The starting design was a 119-residue nanobody set against a helix-turn-helix domain-containing protein from Leuconostoc.

Target sequence: MNRLKELRLERGLTLKYMQLGTGINFTTLSKYENNIQQPKLETWELLADYFDVDPEYLVGWSDVKRKELISGTAKNVQQKSD

Starting nanobody: EVQLVESGGGVVQPGGSLRLSCAASGSVSNLKAAYWYRQAAGIERELIATINIRNTGNYVDSVKGRFTISRDNSENTMYLQMNSLRAEDTGLYYCAADRISSYSNAMYWGQGTLVTVSS

This is the structural model for those sequences.
């Protein structure tokens, strides 16, 4: 079970409102959140960006909404490297 | 904590063009979709254009083909290019933007900029 419906309802959003922000038809969004149809990876990434969570959280593989960058580029992770 | 400021409104003849700007300032991270609304005298504010998180524009039929929404994320500024203006395009134009984070969301509004199309 993915977290699409959970996140949408938590923020008080309708499917038609999400269509405006994501560009995904609201009937397709309904199929995604009810596990009738599975989005492609790039669509998962778009939806995760829309909700500001990691894709792993959205698909239900993780309980952590956002992971910190641990081994990233010079712009932020160079300061935090282990 | 996000402020939106519209500019570029004015008086123009039918068939003319205007470019509206909407500059965002403050806590602008996590701004997602952005919108243009307009309000003519005596009617409800109506959504006319949307730019989604992939920077793809969507439009109501009355402006499709004449108006173009765009966004420059490096300047935190959204635009509405209005071509082939008509008298019925006269009204107060508002920008709006969603701020969506992992825990909350809010919608922010500008104060509006007036567009008058008259001969």
């Amino acid at each position: 079970m993915n977290r699409l419906k959970e996140l949408r309802l938590e923020r008080g959003l309708t499917l038609k409102y999400m269509q405006l922000g994501t560009g995904i038809n609201f009937t397709t969004l309904s199929k995604y959140e009810n596990n009738i149809q599975q989005p492609k990876l790039e669509t998962w990434e778009l939806l995760a960006d829309y909700f500001d969570v990691d894709p792993e959280y959205l698909v239900g593989w993780s309980d952590v909404k956002r992971k910190e960058l641990i081994s990233g580029t010079a712009k932020n992770v160079q300061q935090k490297s282990d | 904590e996000v402020q939106l400021v519209e500019s570029g409104g004015g008086v123009v003849q039918p068939g003319g063009s205007l470019r509206l700007s909407c500059a965002a300032s403050g806590s602008v991270s996590n701004l997602k979709a952005a919108y243009w609304y307009r309000q003519a005298a005596g009617i409800e504010r109506e959504l006319i254009a949307t730019i989604n998180i992939r920077n793809t524009g969507n439009y109501v039929d009355s402006v499709k083909g004449r108006f173009t929404i765009s966004r420059d994320n490096s300047e935190n500024t959204m635009y509405l290019q209005m071509n082939s203006l008509r008298a019925e395009d006269t009204g107060l134009y508002y920008c709006a933007a969603d701020r969506i984070s992992s825990y909350s969301n809010a919608m922010y509004w500008g104060q509006g900029t007036l567009v008058t199309v008259s001969s």

Residues are numbered sequentially along each chain, not by an antibody scheme. All structures were computed, and every verdict on binding is a prediction from the score of a modeled interface, not a measurement.

The nanobody used all three CDR loops. In CDR1, K32 formed a salt bridge with target D49, while A33 and Y35 rested on target G21 and L20. In CDR2, N52 touched target T22, and I53 lay against target L46 and Y50. In CDR3, D98 hydrogen-bonded to target Y17, I100 leaned on target Y50, and the backbone of S101 and S102 met a charged patch of the target comprising R11, D52 and K65.

The first mutation, Y35F, was predicted to boost binding. Without its hydroxyl, this CDR1 ring kept its contact with target L20 and also reached target Y17, suggesting that a less polar ring suited that hydrophobic surface. Binder S102 also came to rest against target K65. This mutant became the working design.

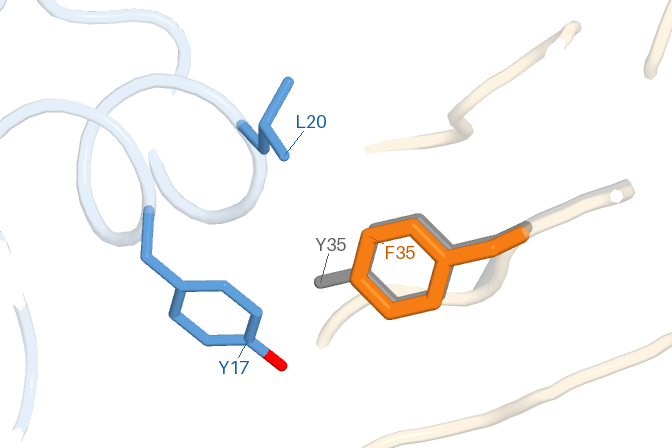
Y35F beside target Y17 and L20, with the old side chain gray, the new one orange and target residues blue. These views use one predicted model apiece and draw its polar contacts as dashes; the text goes by what most predictions agree on, which may be fewer bonds.

D98Y was far inferior by the score. The CDR3 aspartate had hydrogen-bonded to target Y17, and the mutant could not be placed reliably on the target. A bulky ring was probably a poor substitute for a compact hydrogen-bond acceptor.

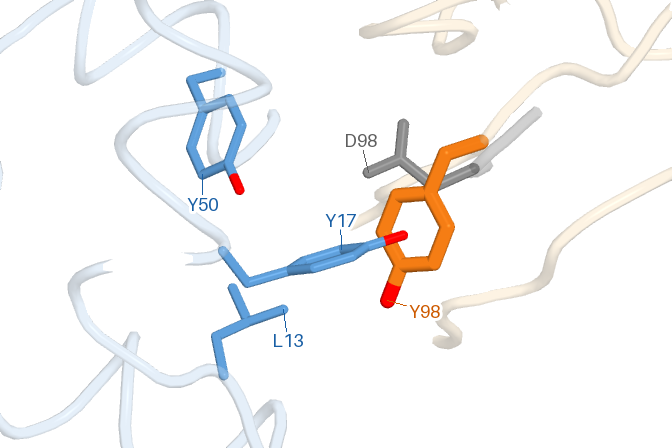
D98Y with target L13, Y17 and Y50.

I53V made the nanobody much less likely to bind, by the model. Isoleucine had packed against target L46 and Y50 while its backbone hydrogen-bonded to that of target G21. Valine gave no trustworthy pose, perhaps because, being one carbon smaller, it filled that space less well.

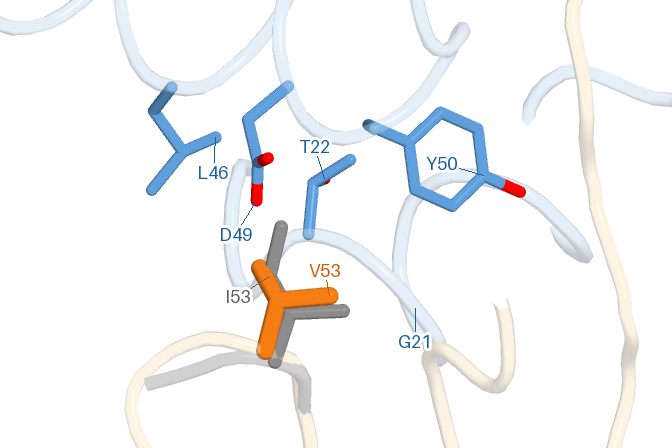
I53V among target G21, L46 and Y50.

S101N was predicted to diminish binding sharply, and the mutant's placement was uncertain. This CDR3 serine had bonded to target R11 through its backbone, which asparagine also has, so the contacts alone did not explain the loss.

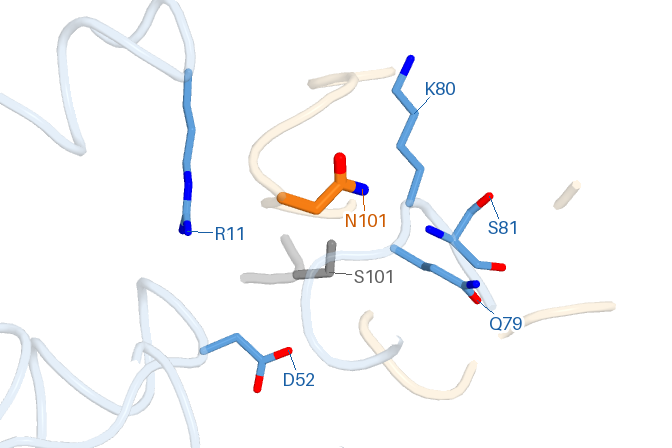
S101N near target R11, D52 and Q79.

The double mutant I53T+N105S scored as far inferior. It put a polar group where I53 had met target L46 and Y50, and shortened the CDR3 side chain lying on target R11. No dependable pose emerged. The earlier valine result made position 53 a plausible culprit, but neither mutation was tested alone.

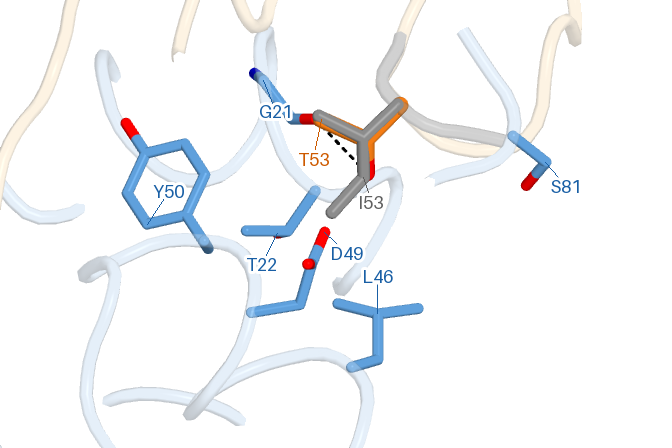
I53T with target G21, L46 and Y50.

With S101V, the model judged binding much less likely. No convincing arrangement replaced the one in which the serine backbone bonded to target R11. Valine is fairly small, so the missing hydroxyl may have mattered more than bulk.

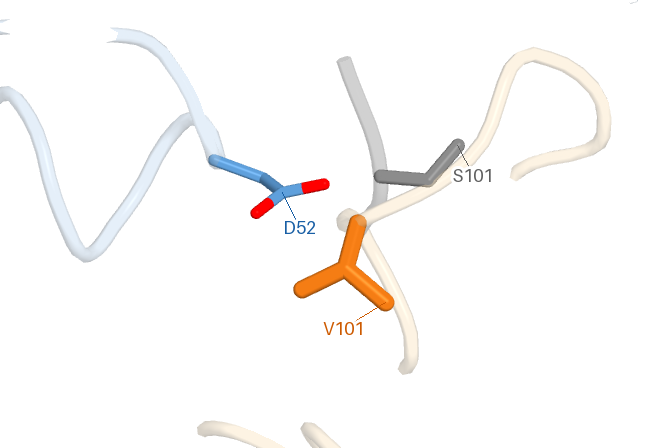
S101V laid onto the earlier design's pose, near target D52.

S101K was likewise far inferior by the score and yielded no reliable complex. A long, positive side chain may have disturbed the loop that presented its backbone to target R11.

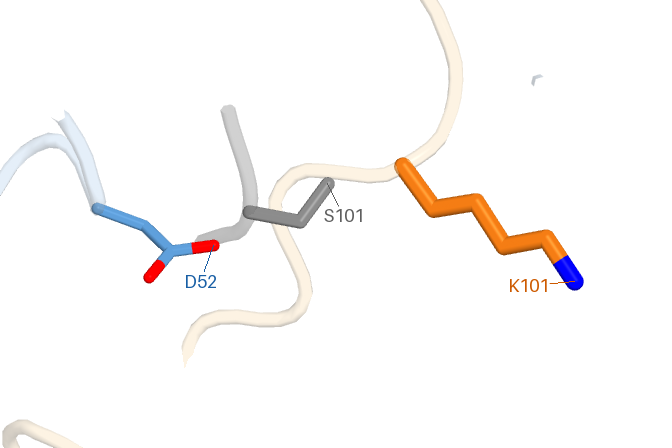
S101K overlaid on the earlier design's pose, with target D52.

K32H was predicted to diminish binding greatly. The CDR1 lysine had engaged both the charge and the backbone of target D49 while lying along target Y50. Histidine, shorter and mostly neutral, probably could not do the same, and its pose remained unresolved.

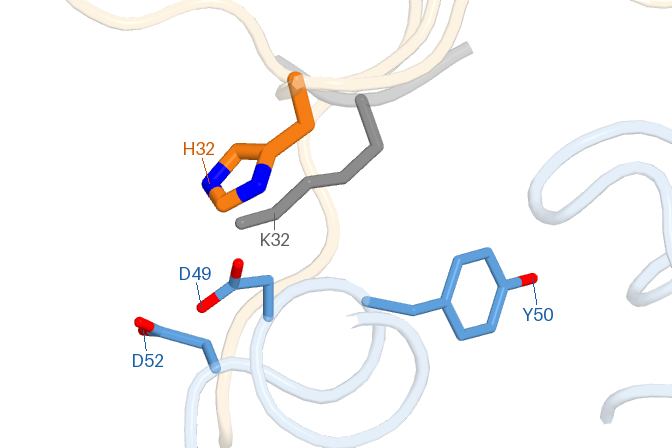
K32H beside target D49, Y50 and D52.

S101T was superior by the score and joined Y35F in the working design. The backbone hydrogen bond to target R11 was unchanged, so no new contact accounted for the gain. Unlike asparagine, valine and lysine, however, threonine retains a hydroxyl. That group may have supported the loop's shape, with the added methyl steadying it further.

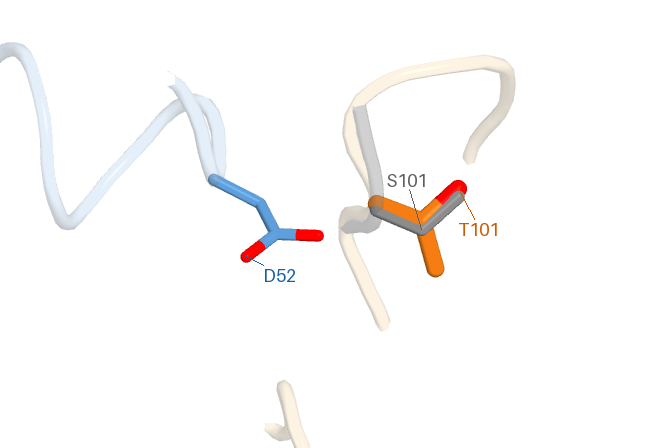
S101T near target D52.

S102G+S104W was much less likely to bind, by the model. S102 had made backbone hydrogen bonds to target R11, D52 and K65, whereas glycine only grazed R11, as did either residue at binder position 104. Binder N30 also lost its hold on target D52. Glycine's flexibility may have loosened CDR3, although the tryptophan could have contributed.

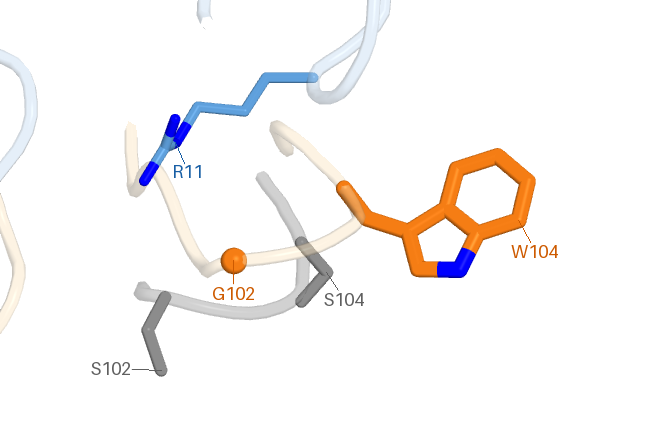
S102G+S104W near target R11, with the old binder laid onto the new pose.

By the score, K32G was far inferior. In the working design, lysine still bonded to the backbone of target D49 and lay on target Y50. Glycine has no side chain for either job, which probably explains why no credible pose was found.

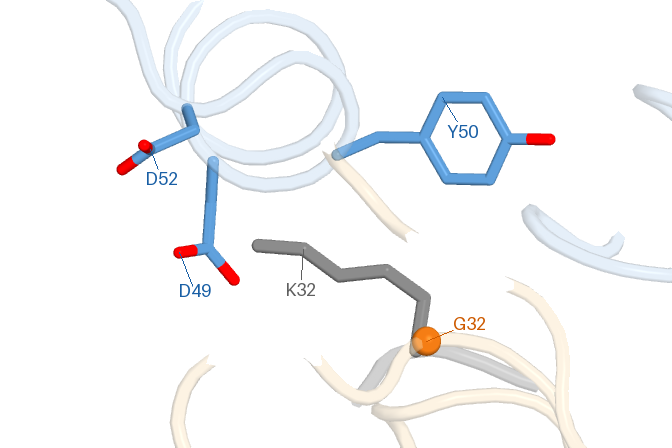
K32G laid onto the earlier design's pose, with target D49, Y50 and D52.

S102V+N105G was predicted to diminish binding. V102 packed against target D52 and K65 and kept the backbone bonds to target R11 and D52, but lost the one to K65. G105 hardly reached target R11, and binder N30 no longer hydrogen-bonded to target D52. Either mutation could have been responsible.

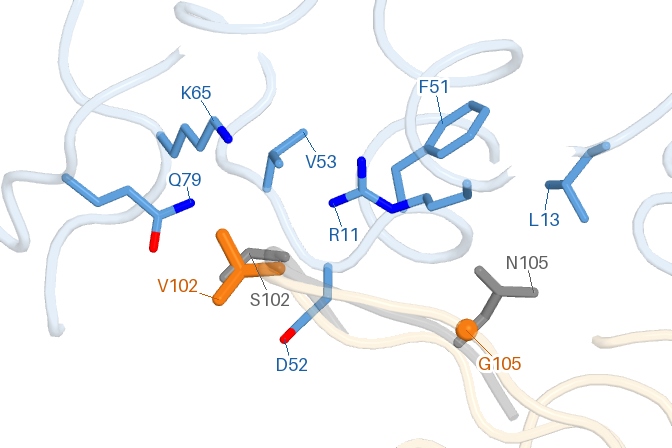
S102V+N105G among target R11, D52 and K65.

T50R left the nanobody far less likely to bind, by the model. This CDR2 threonine had sat against target L20, and with arginine the complex could not be modeled with confidence. A long, charged side chain presumably fitted badly beside that leucine.

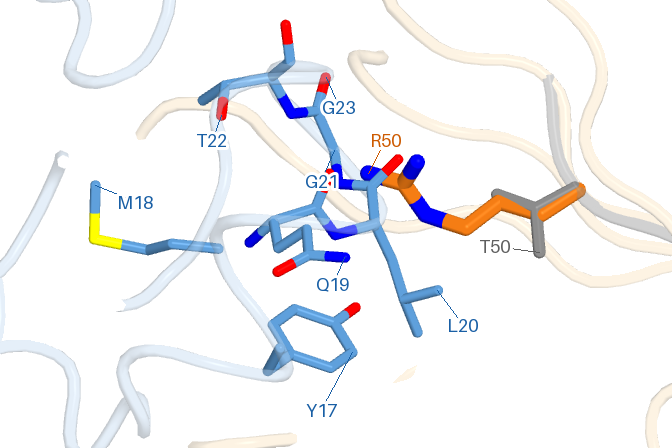
T50R overlaid on the earlier design's pose, along target Y17 through G23.

N52Y was greatly inferior by the score. The CDR2 asparagine had nestled against target G21 and T22, at the end of a helix. The mutant had no reliable placement, possibly because this close approach left little room for a ring.

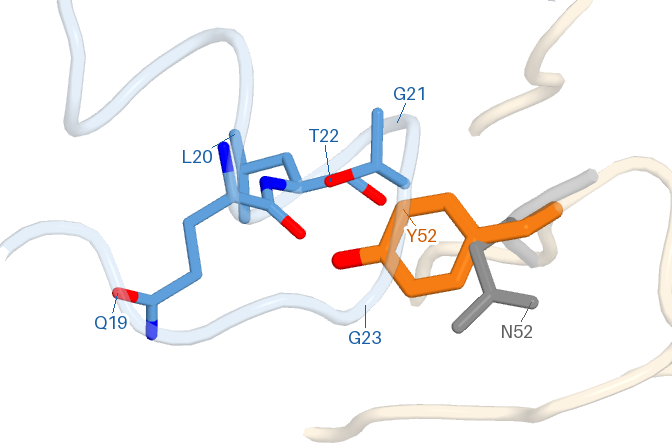
N52Y laid onto the earlier design's pose, near target L20, G21 and T22.

N30D was predicted to diminish binding. The CDR1 asparagine had touched and hydrogen-bonded to target D52. Aspartate has nearly the same shape but brought a negative charge next to that carboxylate, probably turning attraction into repulsion.

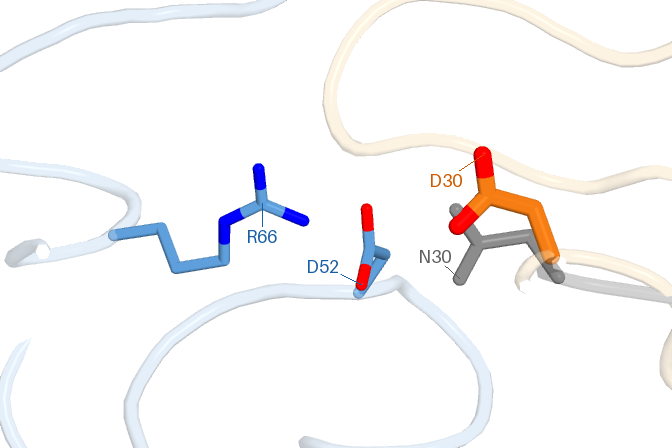
N30D with target D52 and R66.

S104Y left predicted binding about the same and was not carried forward. Serine and tyrosine each only brushed target R11, suggesting that this CDR3 position had room for a ring but little use for one.

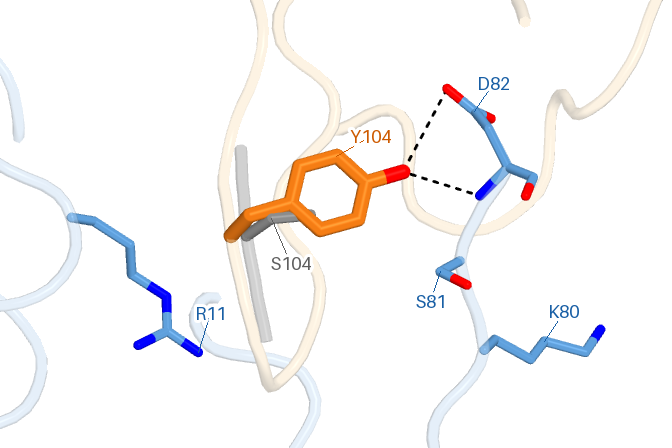
S104Y near target R11, K80 and S81.

S102F was roughly equal by the score, so the working design kept its serine. Phenylalanine preserved the backbone bonds to target R11, D52 and K65 and extended the packing from K65 to target D52 and R66. The extra contact brought no clear benefit, perhaps because a nonpolar ring offers little to charged neighbors.

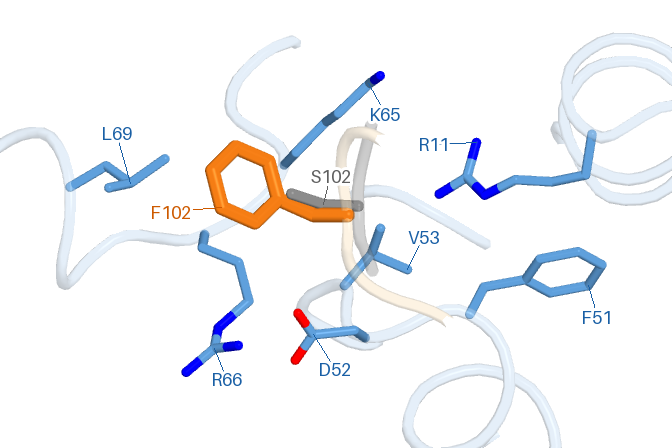
S102F among target R11, D52, K65 and R66.

K32I was much less likely to bind, by the model. Isoleucine still lay on target Y50 but could not hydrogen-bond to the backbone of target D49. Elsewhere, binder L47 gained contact with target L20, and binder N30 stopped packing against target D52. Together with histidine and glycine, this suggested that position 32 needed lysine's long reach and terminal amine.

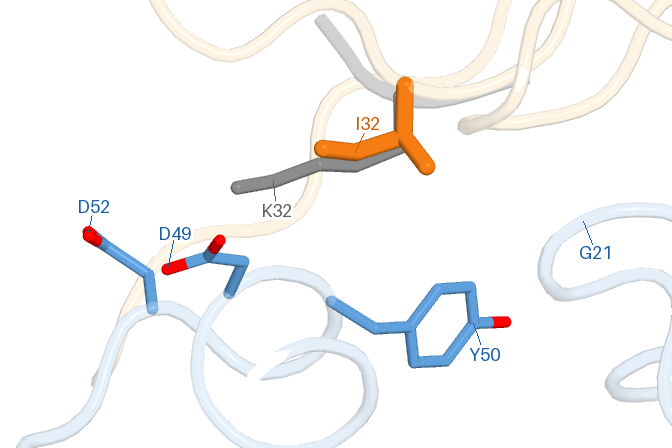
K32I beside target D49, Y50 and D52.

S102R+N105A was predicted to boost binding and became the working design. R102 kept the backbone bonds to target R11, D52 and K65 and added one to the backbone of target F51. It also packed against target D52, K65 and R66 and formed a salt bridge with D52. A105 still rested on target R11, while binder L47 and I100 gained contacts with target L20 and F51, respectively. Charge pairing may have supplied what phenylalanine lacked, but the credit could not be divided between the two mutations.

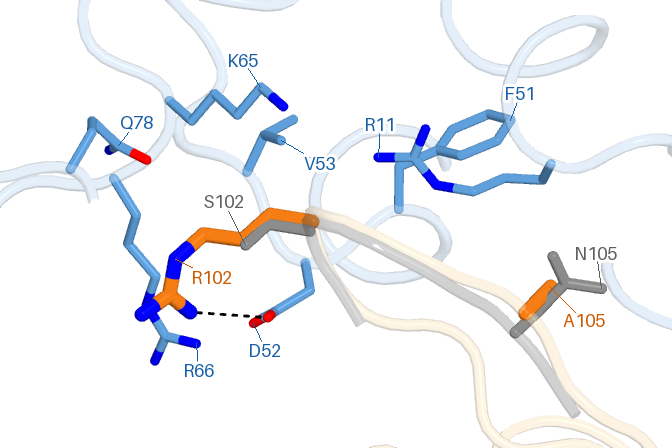
S102R+N105A among target R11, F51, D52, K65 and R66.

The best design overall was Y35F+S101T+S102R+N105A, far superior to the start by the score and with a confidently predicted interface.

Final nanobody: EVQLVESGGGVVQPGGSLRLSCAASGSVSNLKAAFWYRQAAGIERELIATINIRNTGNYVDSVKGRFTISRDNSENTMYLQMNSLRAEDTGLYYCAADRITRYSAAMYWGQGTLVTVSS

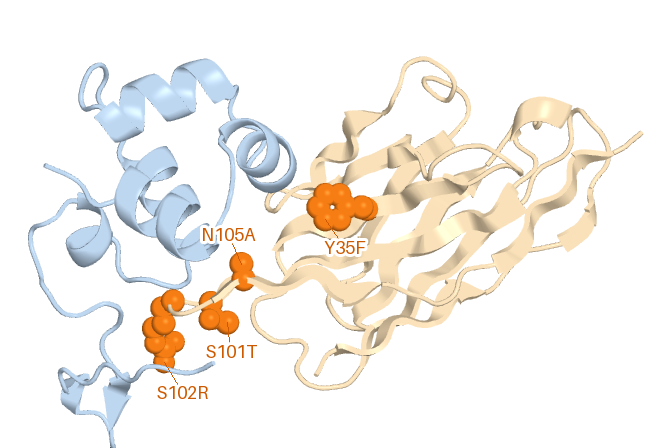
The final complex, with the target pale blue, the binder pale orange and side chains that differ from the start as orange spheres.

On this target's helices, the predictions favored closely fitted hydrophobic side chains: binder F35 on target Y17 and L20, I53 on target L46 and Y50, and I100 on target Y50 and F51. Around these, they favored specific polar partners, namely binder N30 for target D52, K32 for the backbone of target D49, and D98 for target Y17. At the charged patch, they favored a CDR3 backbone able to hydrogen-bond to target R11, D52 and K65. That loop did best with a small hydroxyl-bearing residue at binder position 101, preferably threonine, and with R102 and A105 together.

The predictions argued against large side chains at binder positions 50, 52 and 98, a smaller one at 53, a negative charge at 30, and replacing the lysine at 32. Both double mutants that put glycine into CDR3 also fared poorly, while F102 and Y104 were each tolerated without any clear predicted gain.